# Side-chain changes in a minibinder against a putative bacterial acetyltransferase

The surface that the binder covers on this putative bacterial acetyltransferase consists of an exposed helix, the loops near it and a recess bordered by strands. The starting design, a 63-residue minibinder, lays two helices against the exposed helix and extends an aspartate-rich tail toward the recess.

Target sequence: MSQQPRIGVDDLTGPDILALLTAHLAEMRAHSPADSMHALDPGALRAPGVTVWSMRDATVLLGCGALKELDAEHGEIKSMRTAPGHTGRGVGAALLAHIINVAQDRGYRRLSLETGAAPYYAPAQRLYERHGFVRCPPFGEYIEDTHSMFFTLAL

Starting binder sequence: DDFEIDDDLIKLIIKMIEILLKNNPDASPDELIIIIIFAIYYLFAIRAQDDDDDDDDDDVDTR

Co-folded model of the target and the binder:
Amino acid sequence: MSQQPRIGVDDLTGPDILALLTAHLAEMRAHSPADSMHALDPGALRAPGVTVWSMRDATVLLGCGALKELDAEHGEIKSMRTAPGHTGRGVGAALLAHIINVAQDRGYRRLSLETGAAPYYAPAQRLYERHGFVRCPPFGEYIEDTHSMFFTLAL
Amino acid sequence: DDFEIDDDLIKLIIKMIEILLKNNPDASPDELIIIIIFAIYYLFAIRAQDDDDDDDDDDVDTR
């Protein structure tokens, strides 16, 4: 039997996923001005219209990502994070490809995201660009902010 | 080695505990302790990752 990592919907009850999301939020706050913080608390990820996936090798958490419905045709990618110690294994790319497929299956016409402009966020920017995302103006309730970059993908 | 505690790291740990308490008001002390231990591990591991590498390495997500 091959032990292949699997992506599945996460119910946000495991201590590992809760800890990863908490550490993620704390790091975002450390690298972002207080007025430019957009990362969702774990509680907000439980809201209707938000789906969270985790990627796991057996029970070991490798990473996570979320999709928030902005409207019937437009989704926002949120809370993408590769777990420490598992970088360089294609986890972010696999989660992103999975979320794009889900968005297409839901009939969305567009996926968008916000990430930071600081060098800390450069790996995420490269990941999205490799998957066809392009720079865009702020979307939804976002406003222009020199600390934020916005990306979008037509589906 | 990379297991160093400084003022910035202490502030981050305190912030993580605040986030956990806010978002898990009904969690038992045992549940919170386990989550805190995992979160501290992840925080130290994240800070130990200091190089920006190409492709598929790490990604810091959307906010």

All structures and binding outcomes here are computed, and none is measured. Each candidate is made from the best design so far, the incumbent, and compared with it. Changes always refer to binder residues.

## Asp55 to Trp, Arg63 to Ser

Tryptophan in place of Asp55, with serine in place of Arg63, leaves predicted binding about level. Both lie in the tail. The tryptophan finds the target's Pro123, where aspartate had no steady partner. Serine gives up most of arginine's extensive network but hydrogen-bonds to target Glu114. The starting design remains the incumbent.

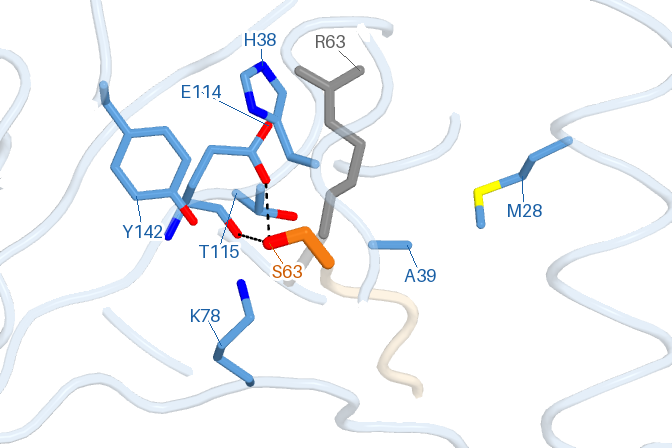
Serine in place of Arg63 near target Met28, His38 and Glu114, with the old side chain gray, the new one orange and target residues blue. In every panel, a dashed line is a polar contact in that particular model; the text follows the consensus of the predictions, so the two can differ.

## Thr62 to Ser

Serine in place of Thr62 makes no clear predicted difference. Threonine rests against target Lys78, whereas the smaller serine hydrogen-bonds to target Tyr128 and the Met80 backbone. Neighboring tail residues lose hydrogen bonds, perhaps offsetting this, and the change is dropped.

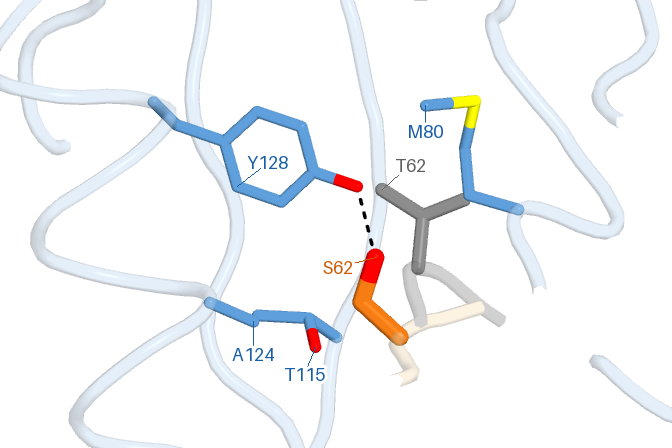
Serine in place of Thr62 near target Met80 and Tyr128, with the old binder laid onto the new pose.

## Ala39 to Ile, Asp56 to Ser

With isoleucine in place of Ala39 and serine in place of Asp56, the candidate scores alongside the incumbent. On the second helix, isoleucine keeps the contact with target Ala19 and reaches Thr22, which the binder's Leu20 relinquishes. Position 56 only grazes the target in either form. Neither change is kept.

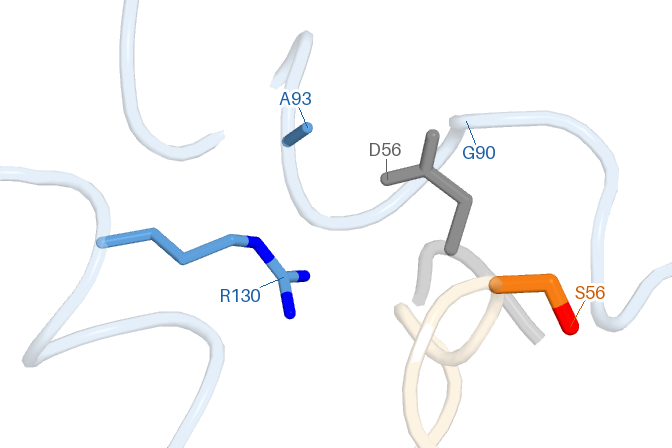
Serine in place of Asp56, with target Gly90, Ala93 and Arg130.

## Asp54 to Ala, Val60 to Tyr

Alanine in place of Asp54 and tyrosine in place of Val60 are together expected to have little effect. Alanine loses a marginal contact with target Arg126, while the tyrosine exchanges valine's loose contacts for packing against target Pro123. The incumbent stands.

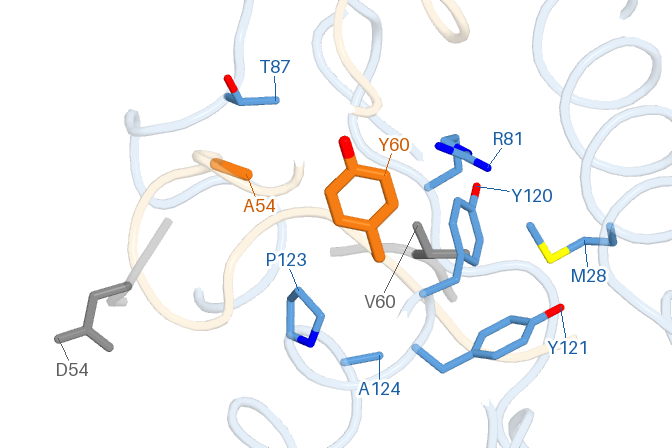
Tyrosine in place of Val60 and alanine in place of Asp54, with target Arg81, Tyr121 and Pro123.

## Leu20 to Phe, Lys22 to Ala

Phenylalanine in place of Leu20, combined with alanine in place of Lys22, is expected to hurt. In the incumbent's first helix, the leucine touches target Thr22 and the lysine brushes target Asp41. The rejected candidate has no reliable modelled placement, so crowding by the ring and loss of a favorable charge are only possibilities.

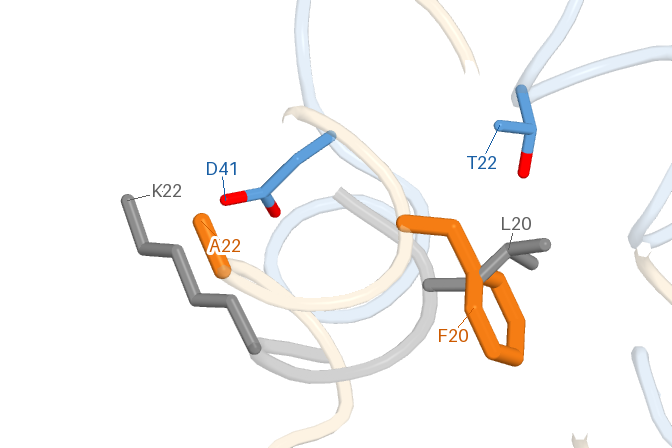
Phenylalanine in place of Leu20 and alanine in place of Lys22, with target Thr22 and Asp41.

## Ile34 to Tyr, Tyr42 to Lys

Tyrosine in place of Ile34 and lysine in place of Tyr42 bring a predicted loss and are discarded. Originally, these second-helix residues cover nonpolar target surface: Ile34 meets Pro15, and Tyr42 spans Ala19, Leu20 and Pro84. A charged lysine plausibly suits that patch poorly, but the candidate's pose is too uncertain to say, and either change could be responsible.

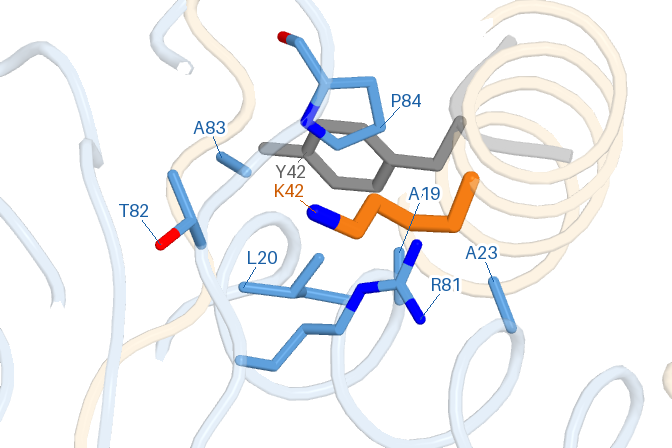
Lysine in place of Tyr42, laid onto the earlier design's pose near target Ala19, Leu20 and Pro84.

## Leu20 to Tyr, Asn24 to Asp

Predicted binding is weaker with tyrosine in place of Leu20 and aspartate in place of Asn24, so the incumbent stays. The original loop asparagine lies just within reach of target Leu18 and Arg46, and no dependable pose emerges after the changes. Both aromatic replacements of Leu20 accompany losses, suggesting limited room beside target Thr22, although neither is tested alone.

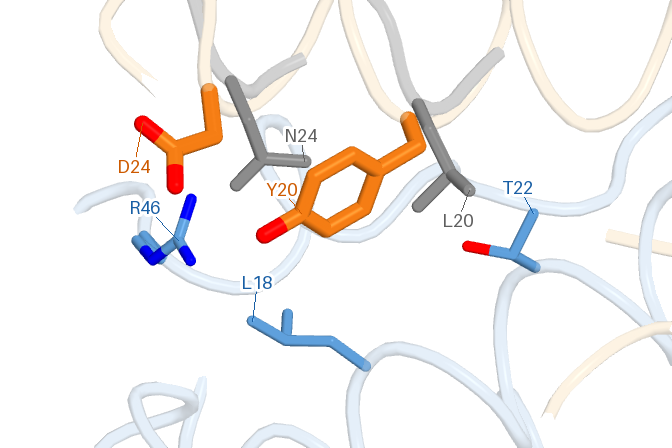
Tyrosine in place of Leu20 and aspartate in place of Asn24, with target Leu18, Thr22 and Arg46.

## Arg63 to His

Histidine in place of Arg63 is predicted to be neutral and is not adopted. It retains contact with target Met28 and the Glu114 backbone, but loses the salt bridge to Glu114 and the hydrogen bonds to target Ser32, Ser36 and Ser148. Arginine's elaborate network apparently contributes less here than its size suggests.

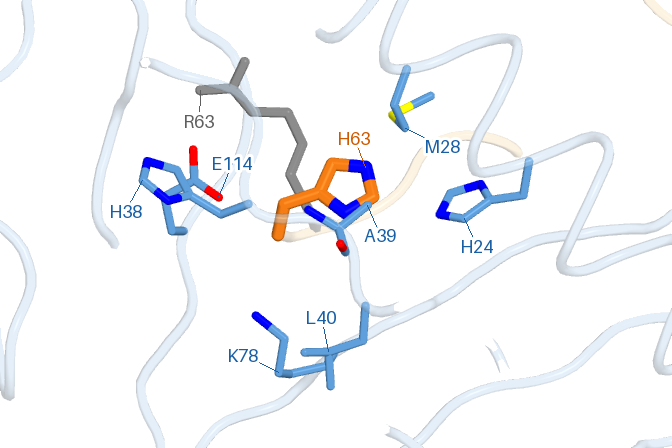
Histidine in place of Arg63, with target Met28, His38, Ala39 and Glu114.

## Phe38 to Thr

Threonine in place of Phe38 produces a large predicted gain and becomes part of the incumbent. The second-helix phenylalanine covers target Pro15, Asp16 and Ala19, while threonine touches only Ala19. Elsewhere, the binder's Arg47 forms a salt bridge with target Glu27, and its Leu12 reaches target Ala30. Removing a bulky ring may let the helices settle better, even though this position itself touches less.

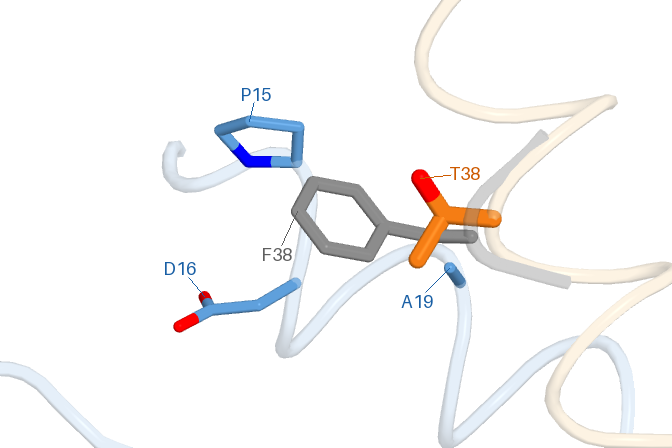
Threonine in place of Phe38, with target Pro15, Asp16 and Ala19.

## Asp55 to Glu, Arg63 to Met

The candidate with glutamate in place of Asp55 and methionine in place of Arg63 scores below the incumbent and is set aside. Neither acid at 55 has a steady partner. Methionine lies against target Met28 and Tyr121 but forfeits the polar side-chain links to Ser32 and Glu114. Since serine and histidine are tolerated in the earlier background, polarity may matter more than charge at 63, though methionine's effect is not isolated.

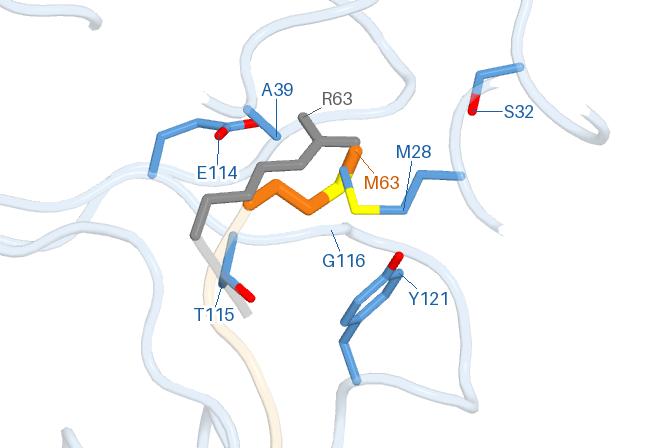
Methionine in place of Arg63, with target Met28, Ser32, Glu114 and Tyr121.

## Ala27 to Leu, Asp61 to Val

Leucine in place of Ala27 and valine in place of Asp61 are together expected to help, and both are carried forward. Loop position 27 makes no lasting target contact either way. In the tail, valine trades aspartate's salt bridge with target Arg81 for packing against target Met28 and Tyr121, plus a backbone hydrogen bond to Thr115. Covering this hydrophobic surface is a plausible explanation, but an indirect contribution from leucine cannot be excluded.

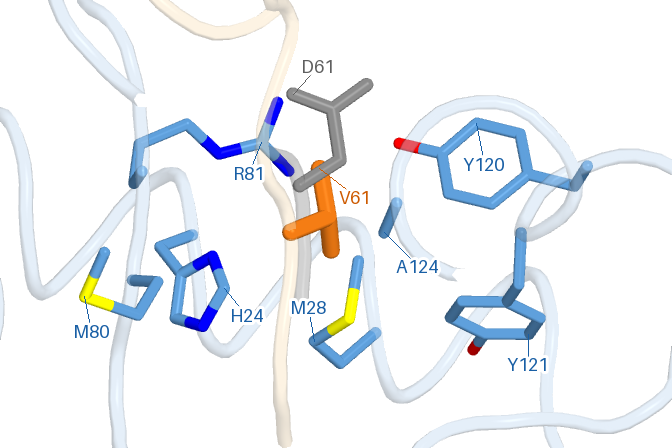
Valine in place of Asp61, with target Met28, Arg81 and Tyr121.

## Leu12 to Ala, Asp56 to Ser

Alanine in place of Leu12, with serine in place of Asp56, leaves predicted binding essentially unchanged. Shortening the first-helix leucine loosens its contact with target Ala26, which thus seems dispensable. Serine merely skims the target where aspartate had no steady partner. Neither is retained.

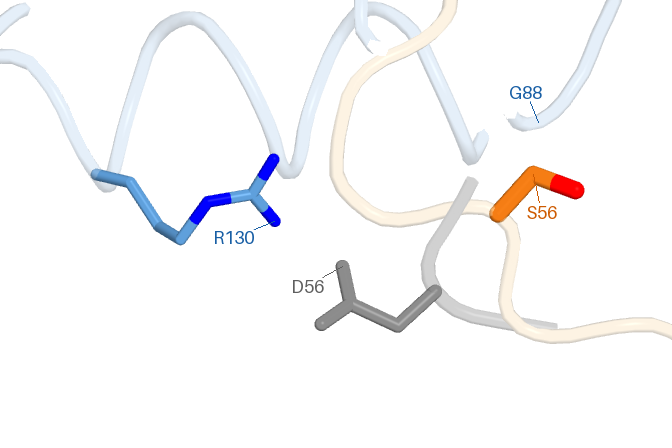
Serine in place of Asp56, with target Gly88 and Arg130.

## Ile35 to Leu, Tyr42 to Ala

Leucine in place of Ile35 and alanine in place of Tyr42 cause a large predicted loss and are rejected. Leucine preserves isoleucine's contacts with target Pro15, Leu18 and Ala19. Alanine, however, scarcely reaches the patch that tyrosine covers at target Ala19, Leu20 and Pro84, and the binder's Leu43 leaves target Glu27. Losing the ring is the likelier cause, consistent with the earlier lysine candidate, though both involve a second change.

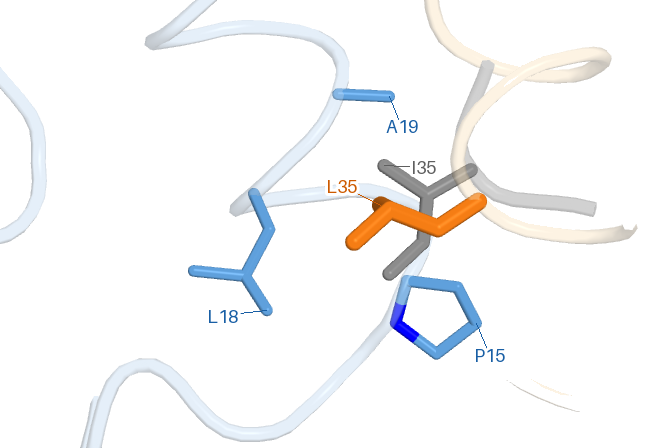
Leucine in place of Ile35, with target Pro15, Leu18 and Ala19.

## Ile34 to Val, Val60 to Phe

Valine in place of Ile34 and phenylalanine in place of Val60 score about even with the incumbent, which stays. Position 34 now only grazes target Pro15 with either residue. Phenylalanine occupies much the same hydrophobic site as Val60, among target Met80, Gly92 and Leu127, but loses the Tyr128 contact and a backbone hydrogen bond to Thr82. Extra bulk brings no evident benefit.

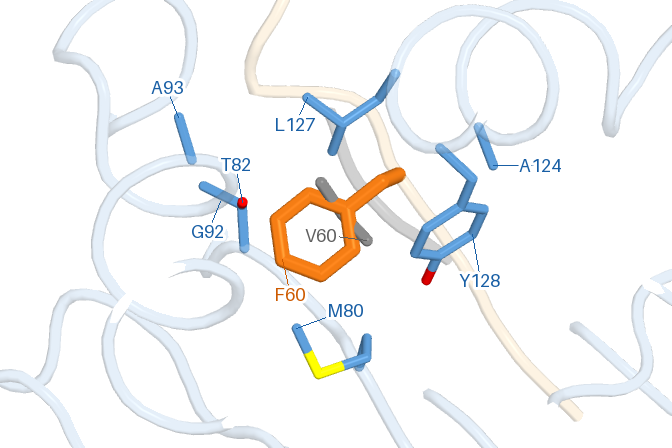
Phenylalanine in place of Val60, with target Met80, Leu127 and Tyr128.

## Leu12 to Ile, Asp50 to Glu

Isoleucine in place of Leu12 and glutamate in place of Asp50 give neither a predicted gain nor a loss, and are not kept. Both preserve the local chemistry. Isoleucine still meets target Ala26, while glutamate, on the second helix, still touches target Tyr120 and sits near the like charge of Glu27.

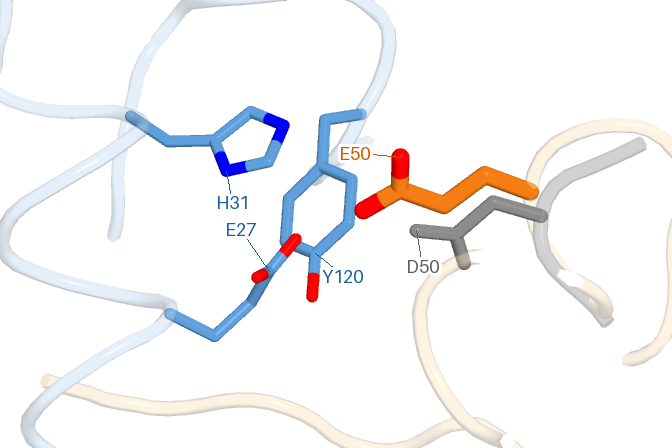
Glutamate in place of Asp50, with target Glu27, His31 and Tyr120.

## Gln49 to Glu

Glutamate in place of Gln49 has little predicted effect. This second-helix position keeps its contact with target Pro84 and adds a hydrogen bond to the Gly85 backbone. An exposed bond competes with water and may be worth little. The incumbent keeps glutamine.

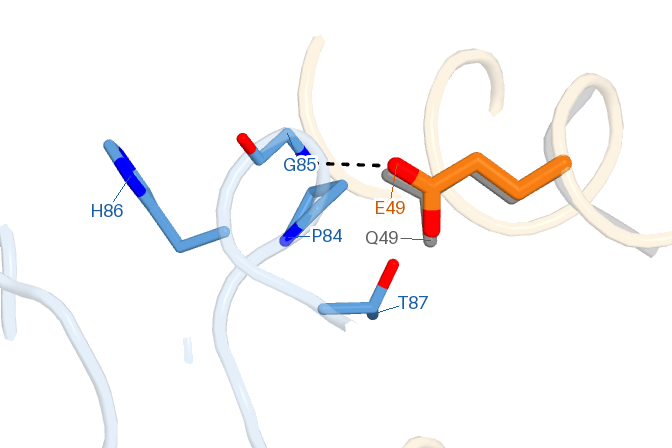
Glutamate in place of Gln49, with target Pro84, Gly85 and Thr87.

## Asp8 to Gln

With glutamine in place of Asp8, predicted binding holds steady and the incumbent is unchanged. Neither residue engages the target from this first-helix position. The binder's distant Asp58 exchanges hydrogen bonds for a salt bridge with target Arg130, possibly reflecting a mobile tail.

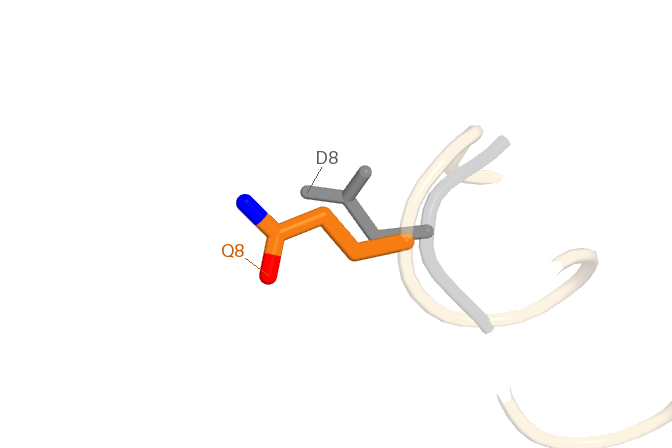
Glutamine in place of Asp8, with no target residue close enough to draw.

## Asp56 to Ser

Serine in place of Asp56, now alone, scores level with the incumbent and is dropped. Neither side chain has a stable partner. The binder's Asp58 loses hydrogen bonds to target Thr82, Val91 and Gly92, which again appear expendable.

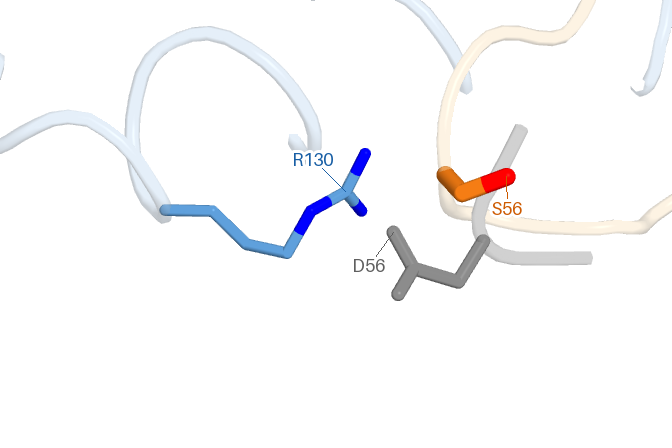
Serine in place of Asp56 with target Arg130, the old binder laid onto the new pose.

## Lys15 to Gln, Asn23 to Pro

Predicted binding is stronger with glutamine in place of Lys15 and proline in place of Asn23, and both enter the incumbent. Glutamine removes a first-helix positive charge beside target Arg29. In the following loop, proline shifts contact from target Gly43 to Pro42 and keeps the backbone hydrogen bond to Arg46, while the binder's Ile19 and Lys22 gain contacts. Reduced repulsion and a stiffer loop could each contribute.

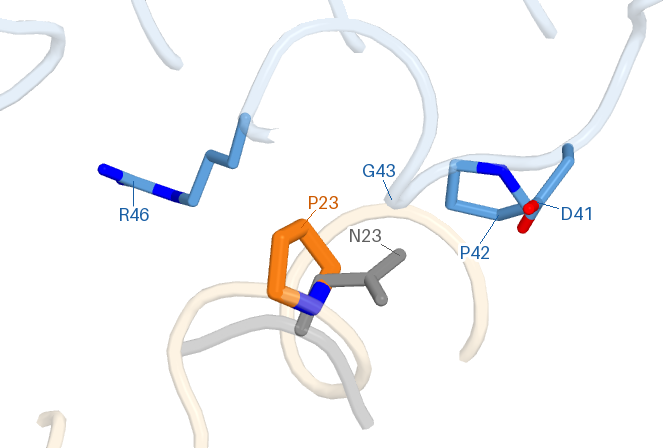
Proline in place of Asn23, with target Asp41, Pro42, Gly43 and Arg46.

## The resulting design

This last incumbent is the best design overall, scoring far above the start with a confidently predicted interface. It carries Thr38, Leu27 with Val61, and Gln15 with Pro23.

Final binder sequence: DDFEIDDDLIKLIIQMIEILLKPNPDLSPDELIIIIITAIYYLFAIRAQDDDDDDDDDDVVTR

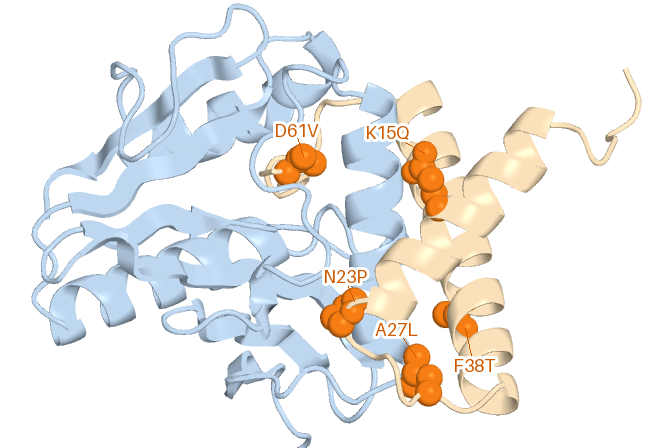
The final complex, with the target pale blue, the binder pale orange and side chains that differ from the start as orange spheres.

## What the target wants from a binder

The predictions favor largely nonpolar coverage of the target's exposed helix and the nearby Pro84, supplied by binder Met16, Ile19, Ile35, Tyr42 and Ile46, with Arg47 pairing with target Glu27. The clearest preference is for a small threonine over phenylalanine at binder position 38, the only gain traced to a single change.

Evidence from paired changes favors an aromatic ring at binder position 42, a neutral residue at 15 beside target Arg29, proline at 23 and valine at 61 against target Met28 and Tyr121. In the recess, valine suffices at 60, and a polar residue appears preferable at 63 near target Glu114. The same evidence argues against aromatic bulk at 20, alanine or lysine at 42 and methionine at 63. Changes within the tail's aspartate run, or simply adding hydrogen bonds, offer little predicted benefit.